# Changing a minibinder against a halobacterial helix-turn-helix protein

The target is a helix-turn-helix domain-containing protein from Halobacteria.

Target sequence: MSVEVDPAEVLGLLYDEYARSILMRTSSKPMSADQLADACDASISTVYRRVDELEELGLIHGEEQYDPNGDHYRTFEAVVDHVGIDIEDGDLSVTMSRSENRADRFTRAWENLREDE

Starting binder: MSYKVERRLSLELRLPDGGFYELIIERTDKGMHVYFRSNDDTEVVYKVDEAEAEAALAAFIEFVLKRVQ

Every structure and binding outcome here comes from computer prediction, with nothing measured at the bench.

## The target's helices and strand edge

Round 1: is R27Q + A58D worth making? On the binder's second strand, R27 hydrogen-bonds to target S27 and the M24 backbone, and rests against S27 and S28. A58, on the binder's helix, touches target R20.

Prediction: probably not, as binding is expected to fall. D58 forms a salt bridge with R20, but Q27 keeps only the S28 contact. Lost hydrogen bonds or crowding at 58 could be responsible. The starting design remains the incumbent, the best so far.

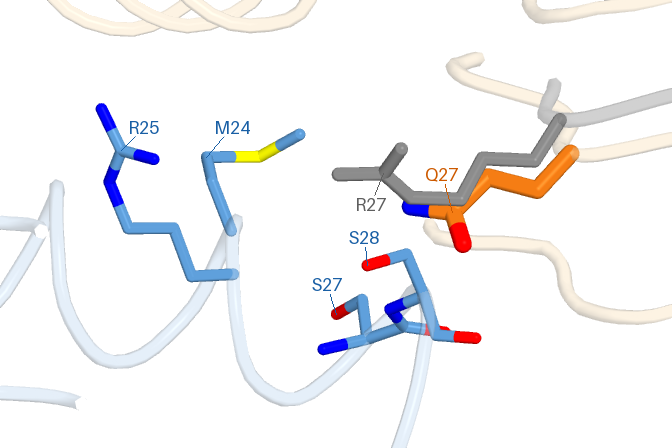
R27Q beside target M24, R25, S27 and S28, with the old side chain gray, the new one orange and target residues blue. These views use one predicted model apiece and draw its polar contacts as dashes; the discussion ignores those that don't recur across predictions.

Round 2: does E50L + V68A disrupt association? On the binder's helix, E50 grazes target M24, while V68 sits against target I87 and L92.

Prediction: no, association is unaffected. L50 settles against M24 and R25, and the shorter A68 reaches only L92. A gain may offset a loss, or neither may matter much. The incumbent stays.

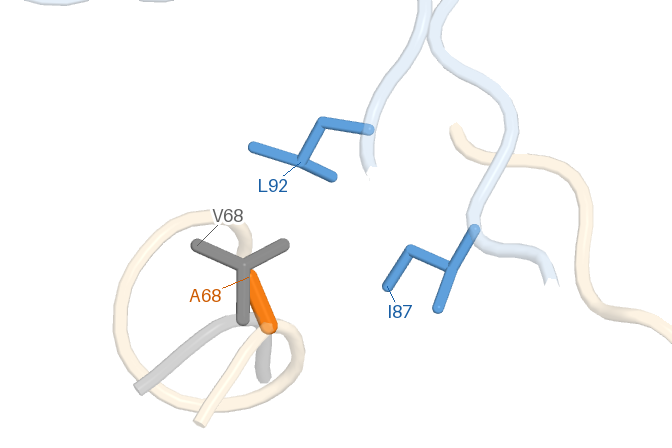
V68A near target I87 and L92, with the old binder overlaid on the new pose.

Round 3: does E12I + L15E retain, exceed or fall short of the incumbent's binding? Both sit on the binder's first strand. E12 leans on target H82 and makes backbone hydrogen bonds with V83 and I85, while L15 brushes target I87.

Prediction: it retains it, and the incumbent stands. I12 loses the H82 contact but keeps the backbone bonds, and E15 still only brushes I87. Pairing between strands uses main-chain atoms, which probably explains the tolerance.

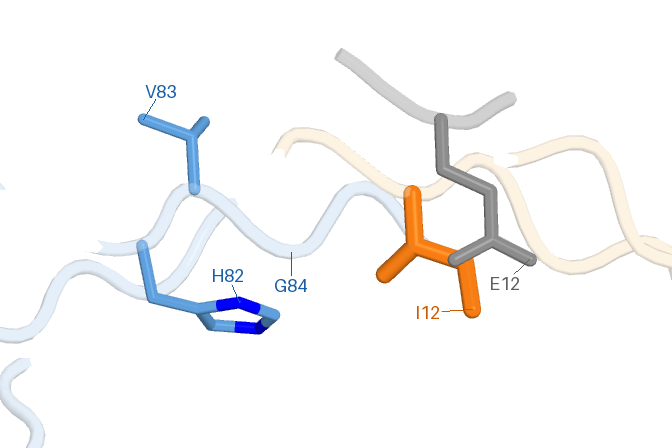
E12I alongside target H82, V83 and G84.

Round 4: does L13K + R27Y gain or lose affinity? Binder L13 lies against target I85 and I87, and binder R27 contacts target M24, S27 and S28.

Prediction: it loses a great deal and is dropped. Y27 still touches all three partners, though without the hydrogen bond to S27. K13 loses I85 and brings a charge to a greasy surface, making it the likelier culprit, although the two changes are not separated.

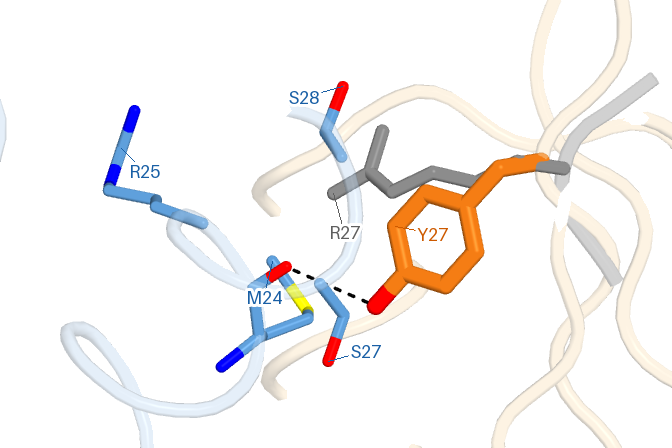
R27Y with target M24, R25, S27 and S28.

Round 5: does L9D + L15N improve recognition? On the binder's first strand, L9 covers target V80 and D81, and L15 has only its glancing contact with target I87.

Prediction: no, recognition worsens, so the incumbent holds. D9 gives up V80 and places one acid beside another, D81. Binder R7 also loses its salt bridge to target E77. Since N15 stays marginal and glutamate was tolerated there, position 9 is the likely cause.

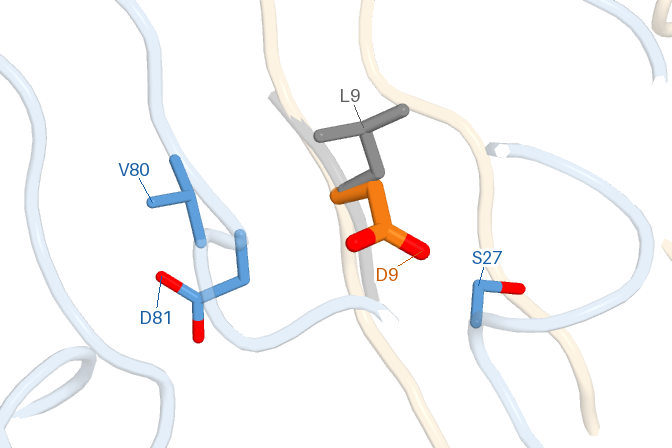
L9D near target S27, V80 and D81, with the old binder overlaid on the new pose.

Round 6: gain, loss or no change from R8N + L15Q? Binder R8, also on the first strand, skims target V80 and D81, much as L15 skims I87.

Prediction: no change, and neither is kept. Both replacements remain at the margin of the interface, where side-chain identity seems to count for little.

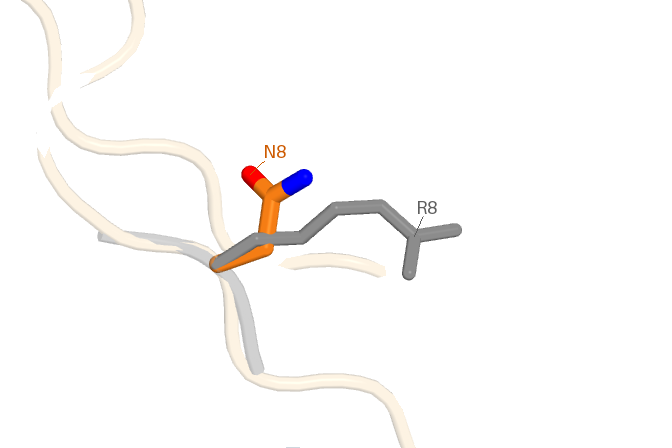
R8N with the old binder overlaid on the new pose and no target residue close enough to draw.

Round 7: is R7Y + R14A worthwhile? These arginines flank the binder's paired strand. R7 makes a salt bridge with target E77 and a hydrogen bond to the A78 backbone. R14 bridges to target D86 while its backbone pairs with I85 and I87.

Prediction: probably not; binding is expected to drop sharply. Y7 lies against target S27 and S28 instead, and A14 keeps the backbone pairing without the salt bridge. This acidic stretch seems to want positive partners, though the share of each arginine is unknown. The incumbent stays.

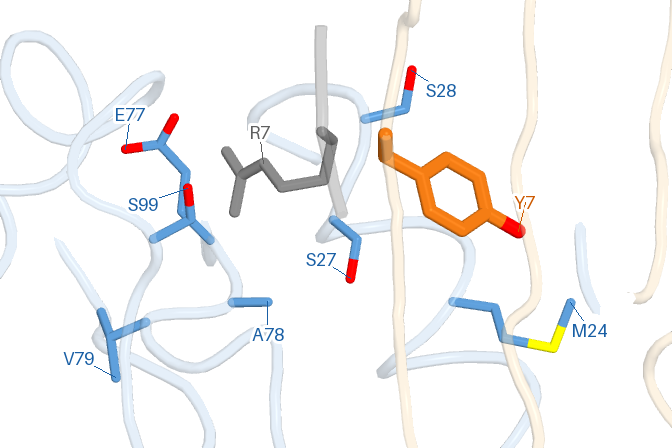
R7Y among target M24, S27, S28, E77, A78, V79 and S99.

## Along the binder's helix

Round 8: does E54R + R67Y disrupt association? Binder E54 nestles among target R20, S21 and M24, hydrogen-bonding to the S21 backbone. Binder R67 hardly reaches target I87.

Prediction: yes, association is disrupted, and the pair is discarded. Y67 now rests on I87, but R54 loses the hydrogen bond and comes close to target R25. Repulsion between positive charges is a plausible explanation.

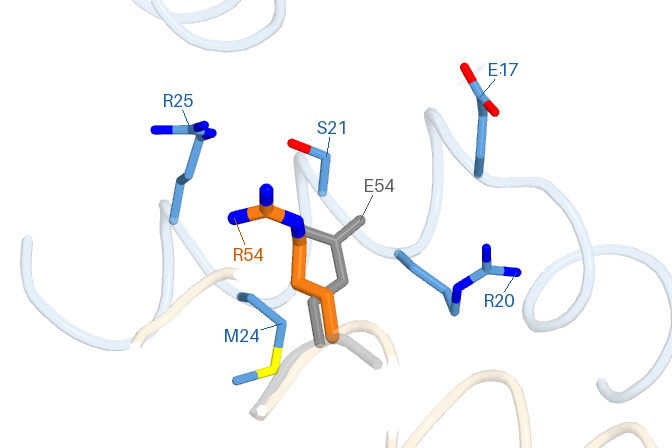
E54R facing target E17, R20, S21, M24 and R25.

Round 9: does P16Y + V64K match, beat or trail the incumbent? P16, in the loop after the binder's first strand, touches target I87. Binder V64 fits against target L11 and I85.

Prediction: it trails in binding and is set aside. Y16 adds backbone pairing with I87 and touches target E88, but K64 finds no stable partner. Losing the valine's hydrophobic contacts probably outweighs the extended pairing.

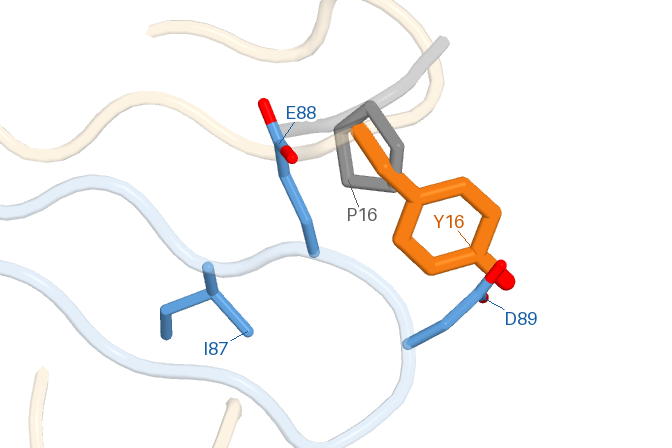
P16Y beside target I87, E88 and D89.

Round 10: is affinity gained or lost with I61Y + L65M? On the binder's helix, I61 meets target L14 and Y15, and L65 meets target L11 and Y15.

Prediction: affinity is lost, leaving the incumbent in place. Y61 keeps both partners and adds a hydrogen bond to the L11 backbone, while M65 only grazes L11. Binder I25 also comes away from target M24, so the bulky tyrosine may be disturbing the wider fit.

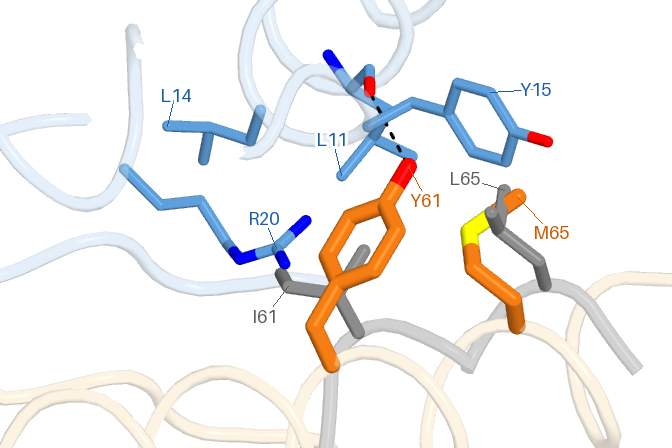
I61Y + L65M against target L11, L14, Y15 and R20.

## The binder's loops and the target's C-terminal region

Round 11: does M1S + V45P confer better recognition? M1 opens the binder chain and V45 lies in a loop. Neither has a lasting contact with the target.

Prediction: yes, recognition improves, and this becomes the incumbent. S1 makes backbone hydrogen bonds with target W110, and P45 rests against the same tryptophan. Proline often stacks well on aromatic rings, so the pair may help seat the target's C-terminal region, but neither change can be credited alone.

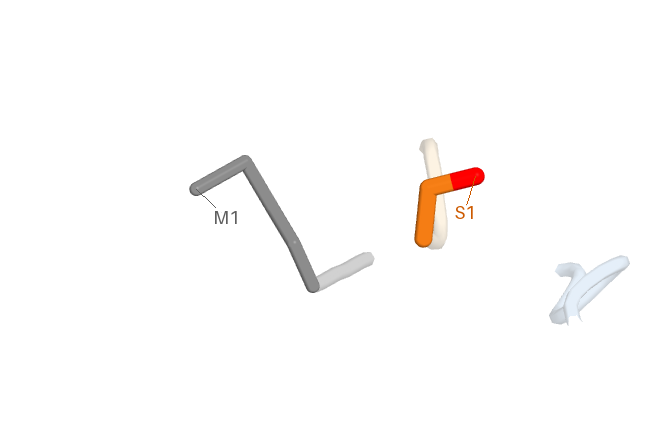
M1S with the old binder overlaid on the new pose and no target residue near enough to show.

Round 12: does E26Q + E54D bring a gain, a loss or no change? In the new incumbent, E26 on the binder's second strand forms a salt bridge with target R108. Binder E54 hydrogen-bonds to target S21 and touches M24.

Prediction: no change, so neither is adopted. Q26 lets go of R108, while D54 trades its contacts for a salt bridge with target R20. Either acid seems to suit this basic patch, in keeping with the setback for arginine.

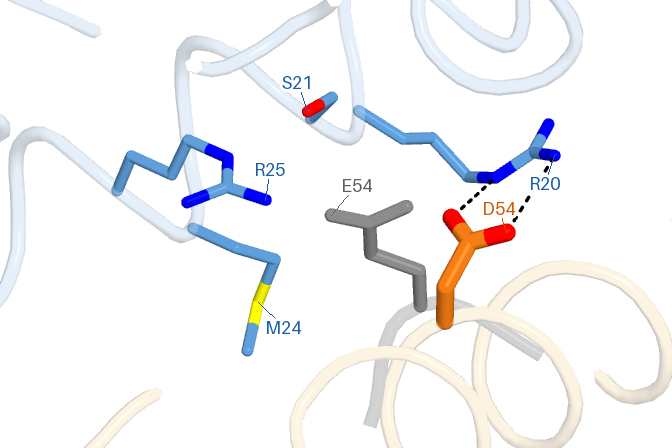
E54D near target R20, S21, M24 and R25.

Round 13: is S2E + K4M worth it? Near the binder's N-terminus, S2 touches target A109, and K4 skirts target F106 and T107.

Prediction: not for binding, where no change is expected. Neither replacement holds a contact, suggesting that the originals contribute little. The incumbent stays.

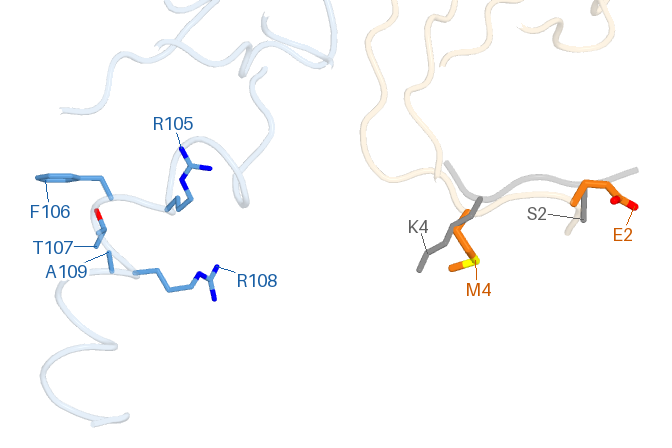
S2E + K4M near target R105, F106, T107, R108 and A109.

Round 14: does S1G + V44N disturb association? Binder S1 pairs through its backbone with target W110, and the binder's loop residue V44 touches target R114.

Prediction: no, association is unaffected, and the incumbent holds. G1 keeps the backbone bonds, and N44 shifts to W110. The serine side chain therefore looks dispensable.

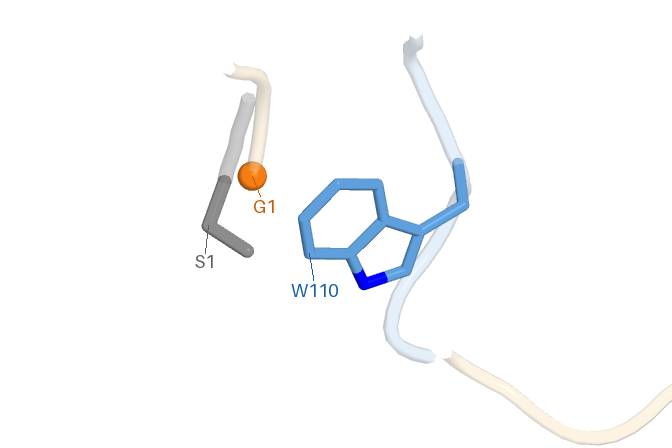
S1G next to target W110.

## Around the target's helical face

Round 15: does D41V + L65A retain, exceed or fall short of the incumbent's binding? D41 lies in a binder loop with no steady target partner. Binder L65 now rests on target L11.

Prediction: it retains it, and is not carried forward. V41 remains out of contact, and A65 touches target Y15 instead. That alanine suffices here points toward Y61 as the trouble in round 10.

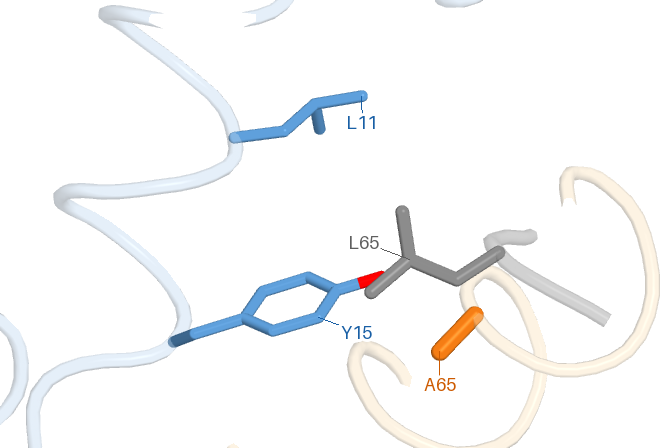
L65A with target L11 and Y15.

Round 16: does R27F + R37I gain or lose affinity? Binder R27 still hydrogen-bonds to target S27 and the M24 backbone. R37, on the binder's third strand, has no regular target contact.

Prediction: it gains affinity and becomes the incumbent. F27 lies against M24 and S27, while I37 stays clear of the target. The pose shifts: binder R7 swaps its salt bridge from target E77 to D81, and binder L11 meets target V83.

A nonpolar ring plausibly suits the methionine, and R27's hydrogen bonds appear replaceable. The similar tyrosine in round 4 may have been masked by L13K. Still, I37 could contribute indirectly through the binder's own fold.

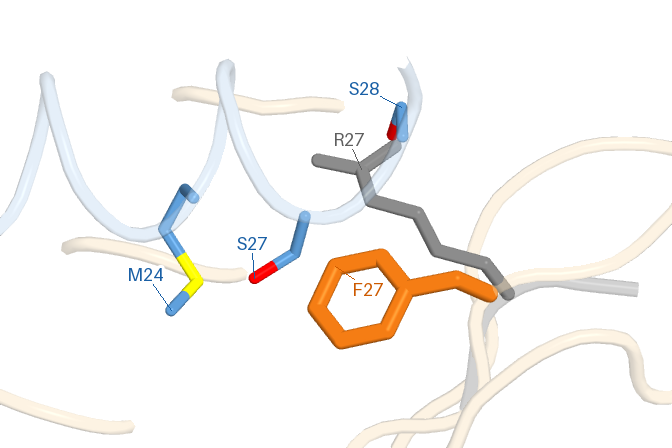
R27F beside target M24, S27 and S28, with the old binder overlaid on the new pose.

Round 17: does E50L + L57I sharpen recognition? On the incumbent's helix, E50 touches target R25 and L57 touches target R20.

Prediction: no, recognition is unaffected, and the incumbent stands. Both replacements keep their partners and add target M24, while binder A53 loses M24 and binder E54 loses a salt bridge to R20. The contacts seem to be redistributed without net benefit.

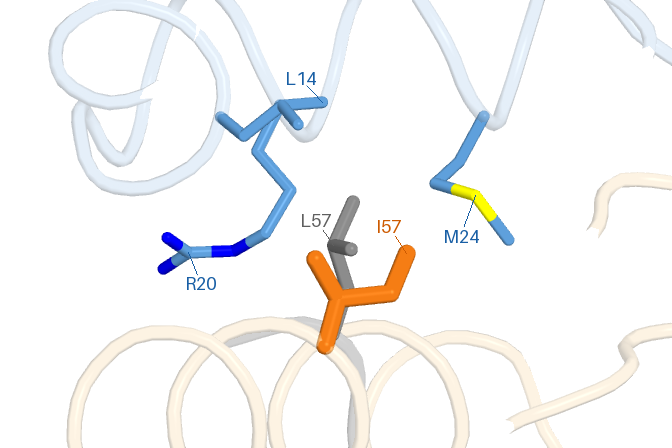
L57I near target L14, R20 and M24.

Round 18: gain, loss or no change with E12Q + R67K? Binder E12 now hydrogen-bonds to target H82 as well as pairing with the target strand. Binder R67 remains at the fringe of target I87.

Prediction: no change, so neither is kept. Q12 loses the H82 hydrogen bond but preserves the pairing, and K67 stays peripheral. As in round 3, the backbone appears to do the work.

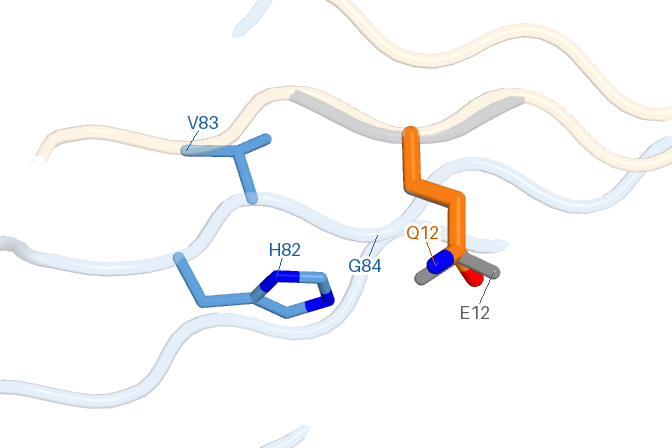
E12Q alongside target H82, V83 and G84.

Round 19: is E50D + A58V worth trying? Binder E50 rests on target R25, and the small binder A58 sits against target R20.

Prediction: probably not, as a large fall in binding is expected. D50 loses contact, V58 meets target Y15 instead, and the pose shifts, pulling binder I25 and A53 off target M24. Both larger residues tried at 58 accompany losses, suggesting limited room, though neither is tested alone. The incumbent stays.

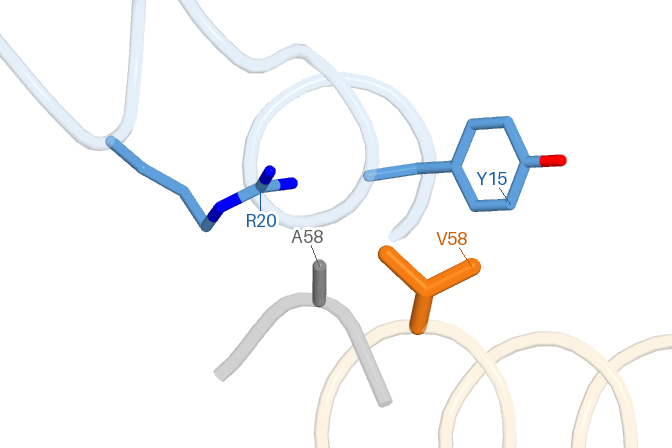
A58V with target Y15 and R20.

## The whole interface

The best design is the round 16 incumbent, carrying M1S + R27F + R37I + V45P. It is predicted to bind better than the start, with a confidently modelled interface. The W110 contacts from round 11 are not among its main contacts, so their lasting role is uncertain.

Final binder: SSYKVERRLSLELRLPDGGFYELIIEFTDKGMHVYFISNDDTEVPYKVDEAEAEAALAAFIEFVLKRVQ

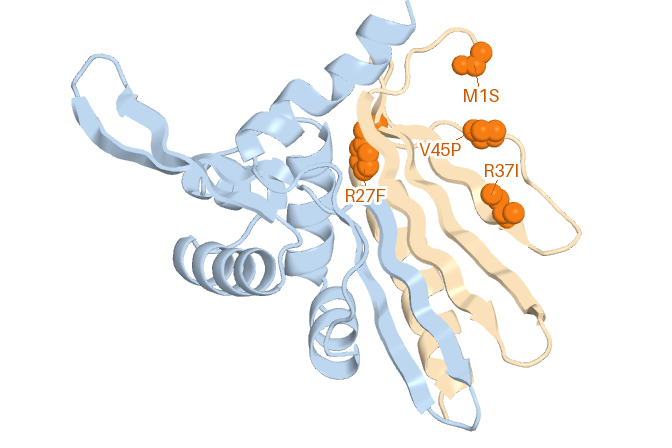
The final complex, with the target pale blue, the binder pale orange and side chains that differ from the start as orange spheres.

## What this target wants

The predictions favor a binder strand that pairs with the target's edge from D81 to I87, using the backbones of binder positions 10, 12 and 14. They favor arginines at binder 7 and 14, facing target D81 and D86, and hydrophobic side chains at 9 and 13, covering target V80, I85 and I87.

Against the target's helices, they favor nonpolar binder residues at 25 and 27 over target M24, with phenylalanine at 27 in the best design. Binder 54 suits an acid near target R20, and 58 seems best left as alanine. Compact hydrophobic residues at 61 and 64 cover target L14, Y15 and I85. Binder positions 8, 12, 15, 65 and 68 tolerate some variation.

The changes to avoid, all inferred from paired substitutions, are charges at binder 9, 13 or 64, a positive residue at 54, extra bulk at 58 or 61, and removing both flanking arginines.